# Editing an antibody Fv against the repressor YtrA

The binder covered a largely helical, acidic surface of YtrA, an HTH-type transcriptional repressor from Bacilli. Most of this surface lay along a helix lined with glutamates and aspartates, near one end of which residues from earlier in the chain joined the site.

Target sequence: MDIRFDKREAVYIQVIRYFKEQIAIGELKSGQEIPSRRELAQRLKINPNTVQRAYKEMEEEGLIYTDGNKPSMITKETGRIKEIRESLIDEAIDQFVDRITSLQIPKEQVFDLVQSKLNELGREDEEKHD

Starting Fv: VH: QVQLQESGPGLVKPSQTLSLTCTVSGGSLRAFLYSWSWIRQPPGKGLEWIGVIKDNGRIYYSPSLKSRVSISWDTSKNQFSLKLSSVTPADTAVYYCARVFSLLLSRYFDYWGQGTMVTVSS VL: QSALTQPPSVSGTPGQSVTISCAGANNDFGADSYASWYQQLPGTAPKLMIYKNSERPSGIPDRFSGSKSGNTASLTISGLQAEDEADYYCASSYSSRKLVFGTGTKLTVL

Predicted starting complex, target first:
């Protein structure tokens, strides 16, 4: 587990984002055990209280759960997993649109550029299946 | 249960800055999938959306107010705030804060504060 | 053009059904956006009645129903009751960038 922390953003927020990203791409699976708060703090070389805050917020949000004396686990709620993925898509779209709006690029040109880049991926697939 | 409460001066003089704070209890401003919005309603008129701050800190404003409005939050106090500059009597309204569920194409205001009347008058 | 258009008023008698329409102006209330509906009793804050075009929050009676077709959303109140007398607002979201309320409809129960 290797996270590069941005000094301008609170560390516990970056930890939460890392877990959400790993869940969304399937690297952390439904019901998978995650490291103890202490173990994670040692791996990341950060304050255990920071990890505690991140885990507490993730549990309150339904992203992880702890059952009795067992380790914390990724939620088993498939609806929540879908929401995590959709939330990252929504954020990526917002960031893209904000950037494009500030540059005042015409909408039609944006559509053409996005389509052209997506078509490049399709051409690469066709070449592989030659 | 999540509760929202507006606070601030009820009387503001023309050309001054209107400043309001919403205190959230029973939930976090960083709650996943939720955003936090200001809405106003002039006496006898309809609802007007002012702006929103998302759980990731991104902020959006109504185009008609964007030049005069600022929204901010203090997550350690679980509060978010509205500042509206250069007010006129046309800014007299009940001001509401509200929680917004926000994911992709789905957005709706599920909890509202009681509202606070702000009068702009000499 | 920047607001969703609702009739200024509608009326009905107890037990009837009434429908309140909400029509988008140019560009803004398309097939991909969702409608939500709010009831505002006199002197109170708005209350969410319908979200995602047709879904009801817990505690909202099923006599309140919503639908959306093309550029028009509708709120239907069946079995009309005296306590339903209120102002009703639709809202639409096009993105996180802009939320738009309807012009409002005063419902009178005769």
């Amino acid at each position: 587990m290797d996270i590069r922390f941005d000094k301008r953003e609170a560390v516990y927020i970056q930890v939460i984002r890392y877990f959400k990203e790993q869940i969304a791409i399937g690297e952390l699976k439904s019901g998978q055990e995650i490291p103890s708060r202490r173990e994670l703090a040692q791996r990341l070389k950060i304050n255990p209280n920071t990890v505690q805050r991140a885990y507490k917020e993730m549990e309150e949000e339904g992203l992880i759960y702890t059952d009795g004396n067992k380790p914390s686990m990724i939620t088993k709620e498939t609806g929540r997993i879908k929401e995590i993925r959709e939330s990252l898509i929504d954020e990526a779209i917002d960031q893209f649109v904000d950037r494009i709006t500030s540059l005042q690029i015409p909408k039609e040109q944006v559509f053409d550029l996005v389509q052209s880049k997506l078509n490049e991926l399709g051409r690469e697939d066709e070449e592989k299946h030659d | 249960q999540v509760q929202l409460q507006e606070s601030g001066p009820g009387l503001v003089k023309p050309s001054q800055t209107l400043s309001l704070t919403c205190t959230v209890s029973g939930g976090s401003l960083r709650a996943f999938l939720y955003s936090w919005s200001w809405i106003r309603q002039p006496p006898g008129k309809g609802l007007e959306w002012i702006g929103v701050i998302k759980d990731n800190g991104r902020i959006y404003y109504s185009p008609s107010l964007k030049s005069r409005v600022s929204i901010s939050w203090d997550t350690s106090k679980n509060q978010f705030s509205l500042k509206l500059s250069s007010v006129t009597p046309a800014d007299t309204a009940v001001y509401y804060c509200a929680r917004v569920f926000s994911l992709l194409l789905s957005r709706y205001f599920d909890y509202w504060g009681q509202g606070t009347m702000v009068t702009v008058s000499s | 053009q920047s607001a969703l258009t609702q009739p200024p008023s509608v009326s009905g008698t107890p037990g009837q059904s009434v429908t309140i329409s909400c029509a988008g102006a140019n560009n803004d209330f398309g097939a991909d956006s969702y409608a939500s509906w709010y009831q505002q009793l006199p002197g109170t804050a708005p209350k969410l009645m319908i979200y995602k075009n047709s879904e009801r929050p817990s505690g909202i009676p099923d006599r309140f129903s919503g639908s959306k077709s093309g550029n028009t959303a509708s709120l239907t109140i069946s079995g009309l009751q005296a306590e339903d007398e209120a102002d009703y607002y639709c809202a639409s979201s096009y993105s996180s960038r802009k939320l738009v309320f309807g012009t409002g409809t005063k419902l009178t129960v005769l």

Residues are numbered sequentially along each chain, not by an antibody convention. All structures and binding outcomes here came from computation rather than measurement.

At the start, heavy-chain F32 sat in a pocket formed by target K20, E61, L63, R80, E83, I84 and S87. Heavy-chain L103 and L104 lay along the helix, while heavy-chain K54, R58 and R107 and light-chain R97 paired with its aspartates. Each round edited the baseline, meaning the best design so far, and was compared with it.

## Round 1: heavy-chain R58N

Heavy-chain R58N, in CDR-H2, weakened predicted binding and was dropped. The arginine had rested against target Q95 and formed a salt bridge with target D98. The shorter, neutral asparagine made no lasting contact, so the loss of reach and charge was the likely cause.

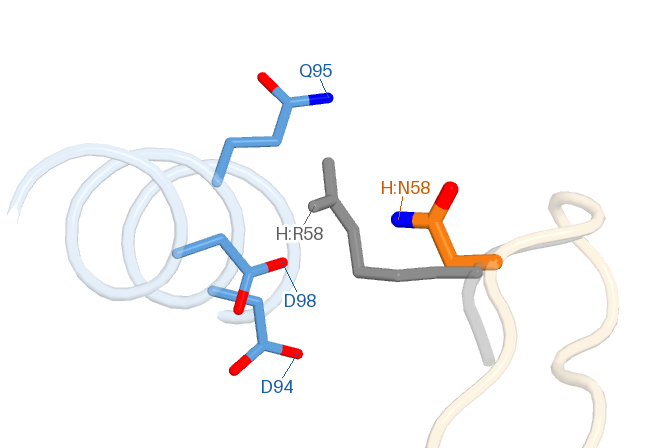
Heavy-chain R58N, with the old side chain in gray, the new one in orange, and target D94, Q95 and D98 in blue. Throughout, dashed lines are the polar contacts of just the one model drawn; some don't hold up in repeat predictions, and the text doesn't count them.

## Round 2: light-chain S96N

With light-chain S96N, in CDR-L3, predicted binding was essentially unchanged, and the baseline stood. Both small polar side chains hydrogen-bonded to target D94, apparently doing the same job.

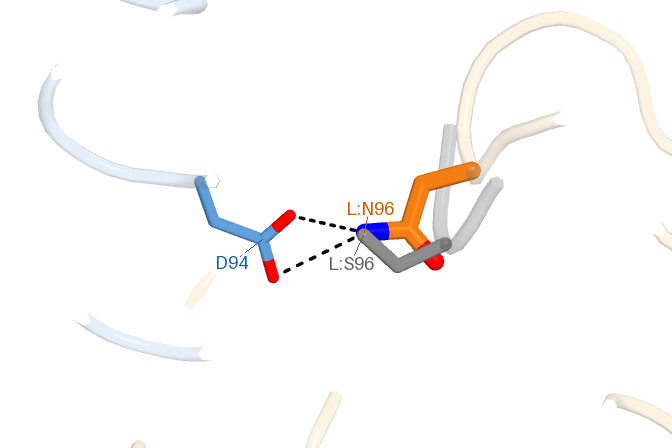
Light-chain S96N beside target D94.

## Round 3: heavy-chain A31H

Heavy-chain A31H, in CDR-H1, improved predicted binding and entered the baseline. Alanine had only grazed target E61, whereas histidine settled against it. The larger polar ring probably covered acidic surface that a methyl group could hardly reach.

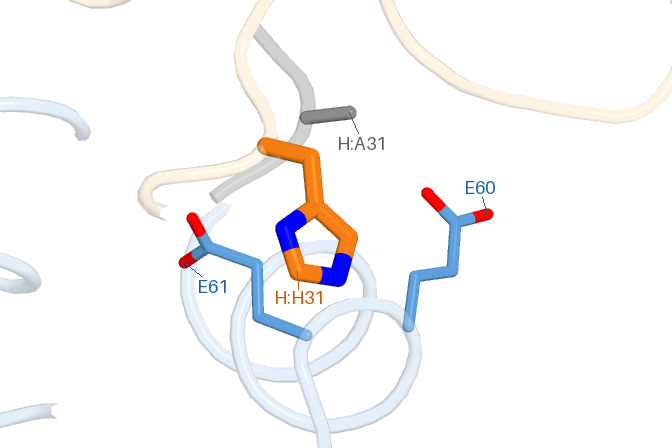
Heavy-chain A31H with target E60 and E61.

## Round 4: heavy-chain L33I, L103P and L104G

Combining heavy-chain L33I in CDR-H1 with L103P and L104G in CDR-H3 gave a much poorer predicted binder, which was discarded. Position 33 exchanged target E83 for R80. Proline retained target E83 but lost E86 and S87. Glycine merely brushed target E86, giving up the leucine's packing along E86, I89 and D90 and its backbone hydrogen bond to D90. Reduced coverage of the helix plausibly mattered, though no single edit could be blamed.

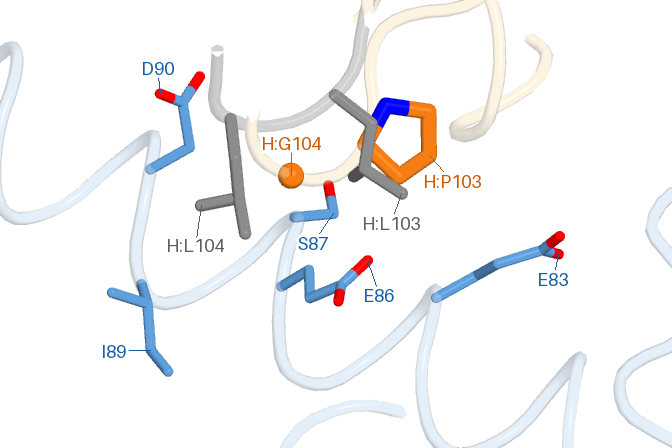
Heavy-chain L103P and L104G along target E83, E86, S87, I89 and D90.

## Round 5: heavy-chain D55H and F101Y, light-chain F29L

The modelled interaction got stronger with heavy-chain D55H and F101Y plus light-chain F29L, and all three were carried forward. None of the old residues had a stable target contact. Now heavy-chain H55 in CDR-H2 hydrogen-bonded to target E91, and heavy-chain Y101 in CDR-H3 to target E83, while light-chain L29 in CDR-L1 remained out of contact. Heavy-chain L104 lost its backbone bond to target D90. Adding donors and removing a negative charge probably suited the acidic helix, but the contributions were not separated.

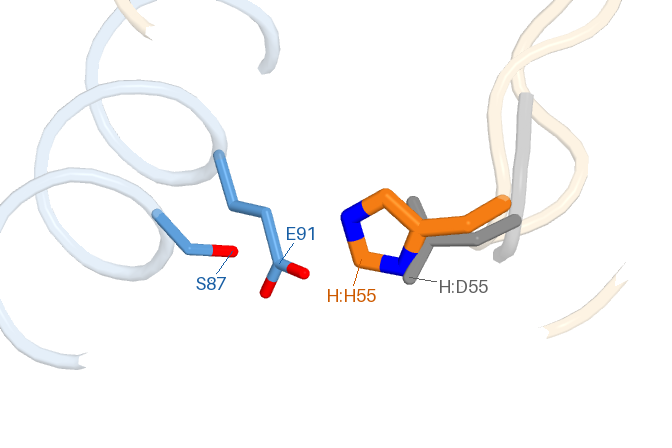
Heavy-chain D55H near target S87 and E91.

## Round 6: heavy-chain H31S, S102G and L103P

Predicted binding was reduced by heavy-chain H31S, S102G and L103P, so none was kept. Serine 31, like the original alanine, scarcely reached target E61. Glycine 102 lost a faint contact with target D90, and proline 103 held target E86 and S87 but not E83. The result agreed with a benefit from histidine 31, although altered CDR-H3 flexibility could also have contributed.

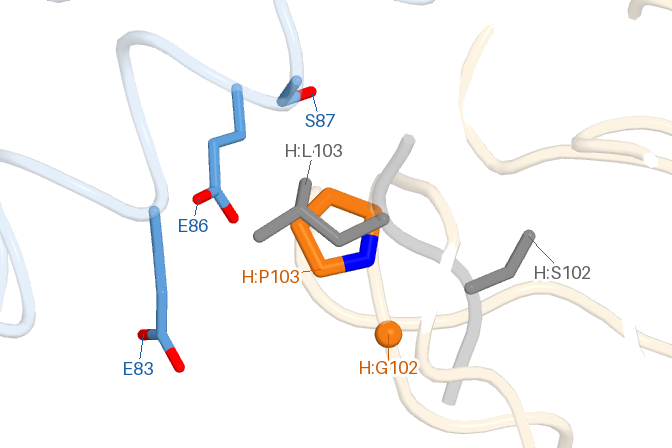
Heavy-chain L103P and S102G with target E83, E86 and S87.

## Round 7: heavy-chain L33Y

Heavy-chain L33Y made predicted binding far weaker and was rejected. Tyrosine preserved the leucine's contact with target E83 and added a hydrogen bond to target R80, while the heavy-chain F32 backbone gained one to target S87. These contacts did not explain the decline.

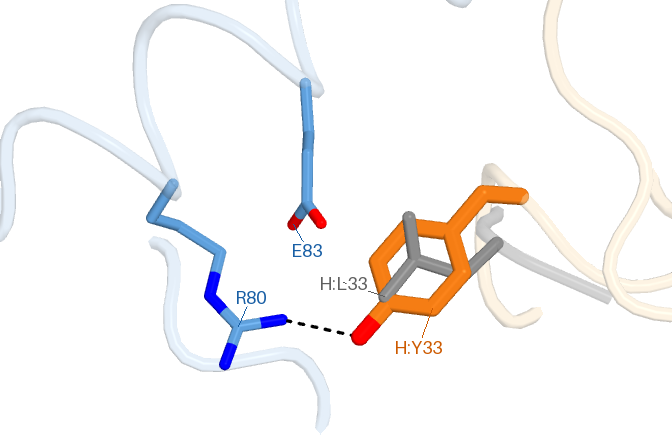
Heavy-chain L33Y beside target R80 and E83.

## Round 8: heavy-chain L104W

Heavy-chain L104W left predicted binding about the same and was not adopted. Like leucine, tryptophan lay against target E86, I89 and D90. It added a hydrogen bond to the target E86 backbone and restored the one from its own backbone to target D90. However, heavy-chain K54 lost its salt bridge to that aspartate, perhaps offsetting the gains.

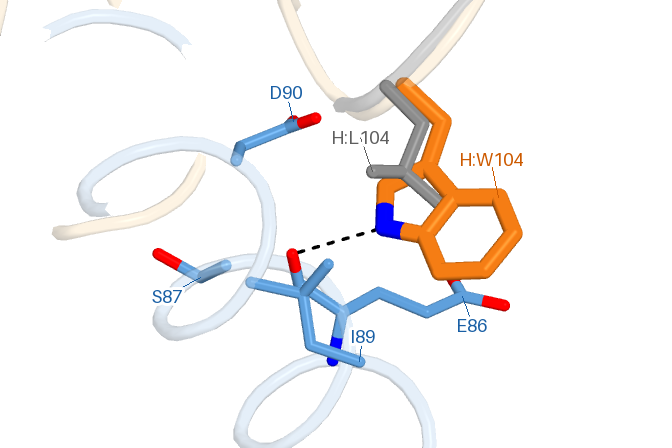
Heavy-chain L104W with target E86, S87, I89 and D90.

## Round 9: heavy-chain N56D

After heavy-chain N56D, in CDR-H2, the modelled interaction was about as strong as before, and the baseline was retained. Asparagine had skimmed target E91; aspartate pressed against it, bringing like charges together. Heavy-chain K54 again lost its bridge to target D90. Possibly in compensation, heavy-chain H55 gained packing with target E91, and heavy-chain L104 regained its backbone bond.

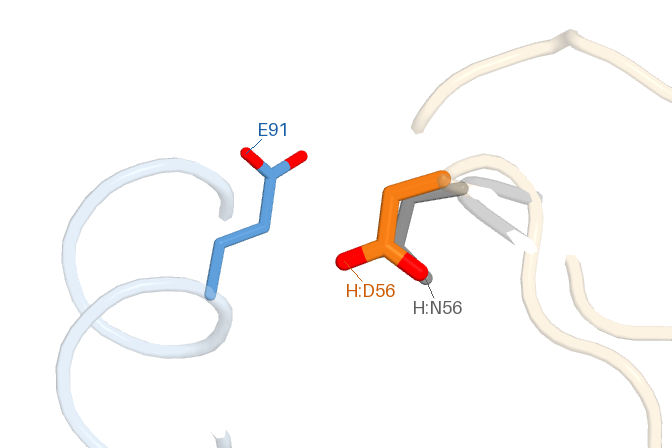
Heavy-chain N56D next to target E91.

## Round 10: heavy-chain F32S, L33K and K54G

The design carrying heavy-chain F32S, L33K and K54G was far inferior by the score and was set aside. Serine hydrogen-bonded to target E61 but vacated the phenylalanine's pocket. Glycine removed the salt bridges to target D90 and D94, and heavy-chain Y60 let go of target D98. A new bridge from lysine 33 to target E83 apparently could not repay these combined losses.

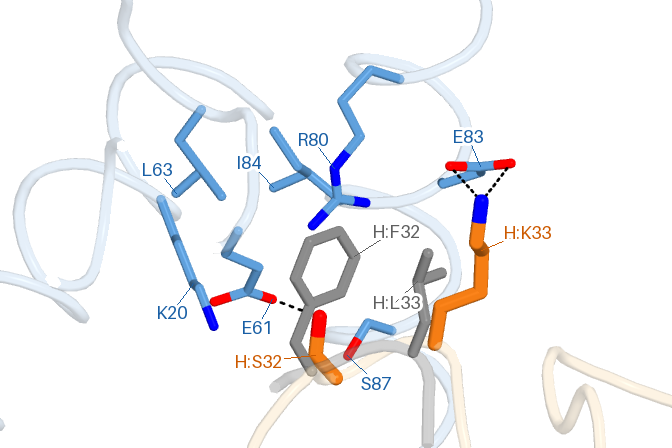
Heavy-chain F32S and L33K among target K20, E61, L63, R80, E83, I84 and S87.

## Round 11: heavy-chain L103N

Heavy-chain L103N made no appreciable difference to predicted binding, so leucine stayed. Packing against target E83, E86 and S87 gave way to a hydrogen bond with E86, seemingly an even trade on this polar stretch.

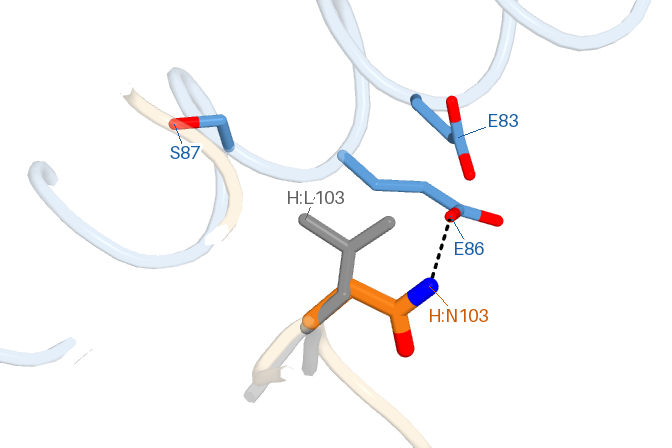
Heavy-chain L103N with target E83, E86 and S87.

## Round 12: heavy-chain L103Y

Heavy-chain L103Y produced a poorer predicted binder and was dropped. Tyrosine kept target E83 and E86 but lost S87, a contact that asparagine had shed without cost. In addition, heavy-chain F32 parted from target K20, and heavy-chain L104 from target D90, suggesting that the bulky ring disturbed its neighbours.

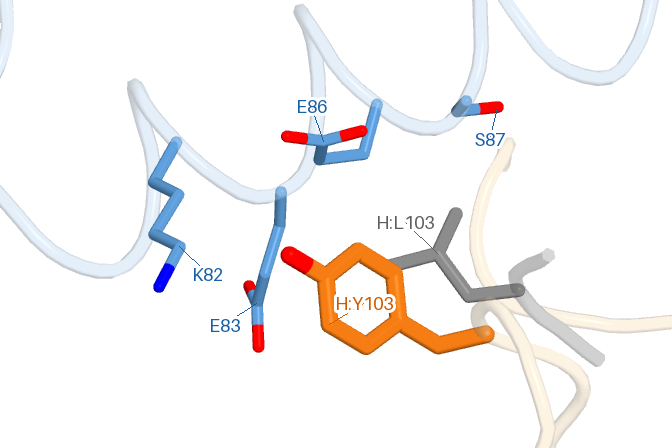
Heavy-chain L103Y near target K82, E83, E86 and S87.

## Round 13: heavy-chain F32W

Predicted binding was greatly reduced by heavy-chain F32W, and the baseline held. Tryptophan touched the same pocket residues, but its backbone hydrogen bond went to target S87 instead of E61. The larger ring may have forced the loop to shift, though the contacts alone did not account for so large a loss.

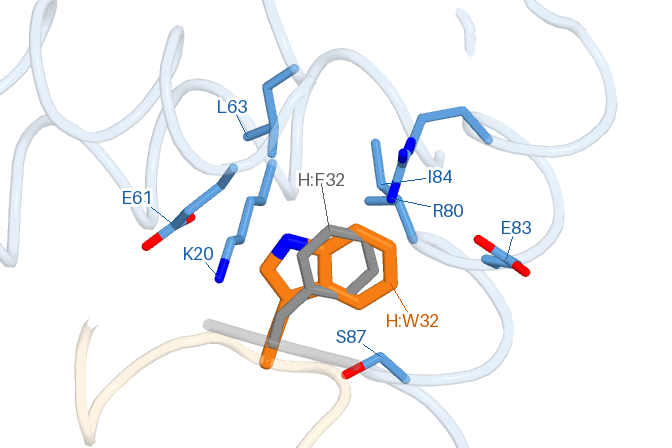
Heavy-chain F32W amid target K20, E61, L63, R80, E83, I84 and S87.

## Round 14: heavy-chain R30T, F32Y and Y60S

With heavy-chain R30T, F32Y and Y60S, the modelled interaction got much weaker, and the edits were discarded. Threonine 30 in CDR-H1 left target I13 and only brushed target E57 and E61. Tyrosine 32 stayed in the pocket but lost target R80 and the backbone bond to target E61. Serine 60 in CDR-H2 lost both packing and hydrogen bonding with target D98. Any of these could have contributed.

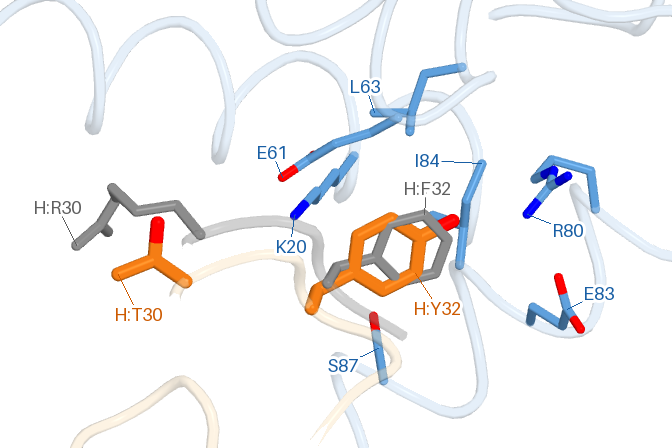
Heavy-chain F32Y and R30T with target K20, E61, L63, R80, E83, I84 and S87.

## Round 15: heavy-chain F32Y, L103F and L104I

Heavy-chain F32Y, L103F and L104I yielded a far poorer predicted binder and were not kept. The old residues had filled the pocket and covered the helix from target E83 to D90. The edited Fv could not be placed reliably, so no new contacts were available to explain the result.

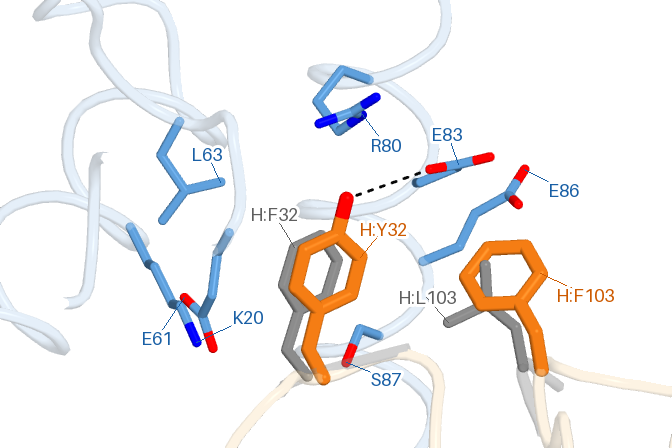
Heavy-chain F32Y and L103F with target K20, E61, L63, R80, E83, E86 and S87.

## Round 16: heavy-chain K54R, S102T and L103F

Predicted binding was much weaker with heavy-chain K54R, S102T and L103F, leaving the baseline in place. Arginine preserved the bridges to target D90 and D94, threonine lost a marginal contact with target D90, and phenylalanine 103 lost target S87. Heavy-chain F32 also withdrew from target K20 and L63. This resembled the disturbance seen with tyrosine 103, although L103F was never tested alone.

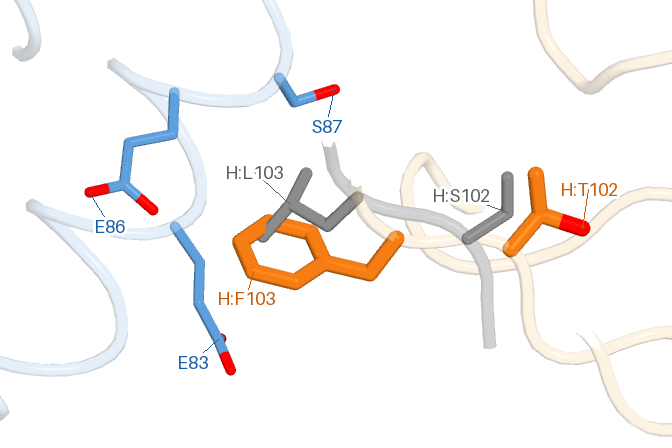
Heavy-chain L103F and S102T beside target E83, E86 and S87.

## The resulting design

The best design came from round 5 and carried heavy-chain A31H, D55H and F101Y with light-chain F29L. Its predicted binding was far stronger than that of the starting Fv, and its interface was modelled with moderate confidence.

Final Fv: VH: QVQLQESGPGLVKPSQTLSLTCTVSGGSLRHFLYSWSWIRQPPGKGLEWIGVIKHNGRIYYSPSLKSRVSISWDTSKNQFSLKLSSVTPADTAVYYCARVYSLLLSRYFDYWGQGTMVTVSS VL: QSALTQPPSVSGTPGQSVTISCAGANNDLGADSYASWYQQLPGTAPKLMIYKNSERPSGIPDRFSGSKSGNTASLTISGLQAEDEADYYCASSYSSRKLVFGTGTKLTVL

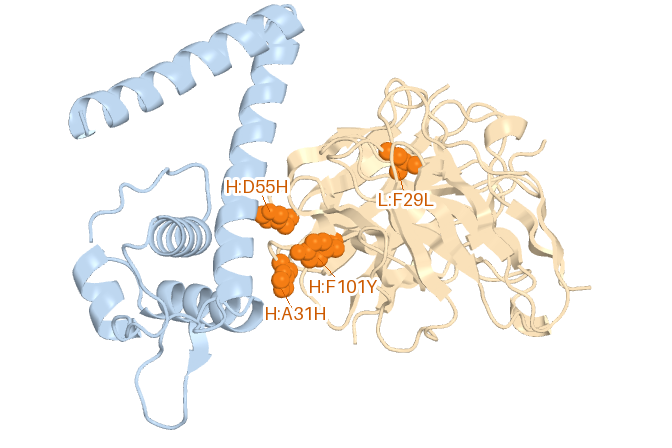
The whole final complex, with the target in pale blue, the binder in pale orange, and side chains that differ from the start as orange spheres.

## What YtrA wanted from a binder

The predictions favored phenylalanine at heavy-chain 32, in the pocket around target L63 and I84, flanked by histidine at 31 and leucine at 33. Along the acidic helix they favored long, positive side chains, most clearly heavy-chain R58 against target D98, accompanied by heavy-chain K54 and light-chain R97. Hydrogen-bond donors at heavy-chain 55, 60 and 101 and light-chain 96 also met target carboxylates, although their individual worth was not established. Leucines suited heavy-chain 103 and 104, where asparagine and tryptophan, respectively, were tolerated.

In the heavy chain, the predictions argued against tryptophan at 32, tyrosine at 33 or 103, and a short neutral residue at 58. They also disfavored every combination that replaced F32 or put proline and glycine into CDR-H3. Extra hydrogen bonds alone did not ensure stronger predicted binding: the gains came from editing positions that had made little or no contact while leaving the pocket and the main salt bridges intact.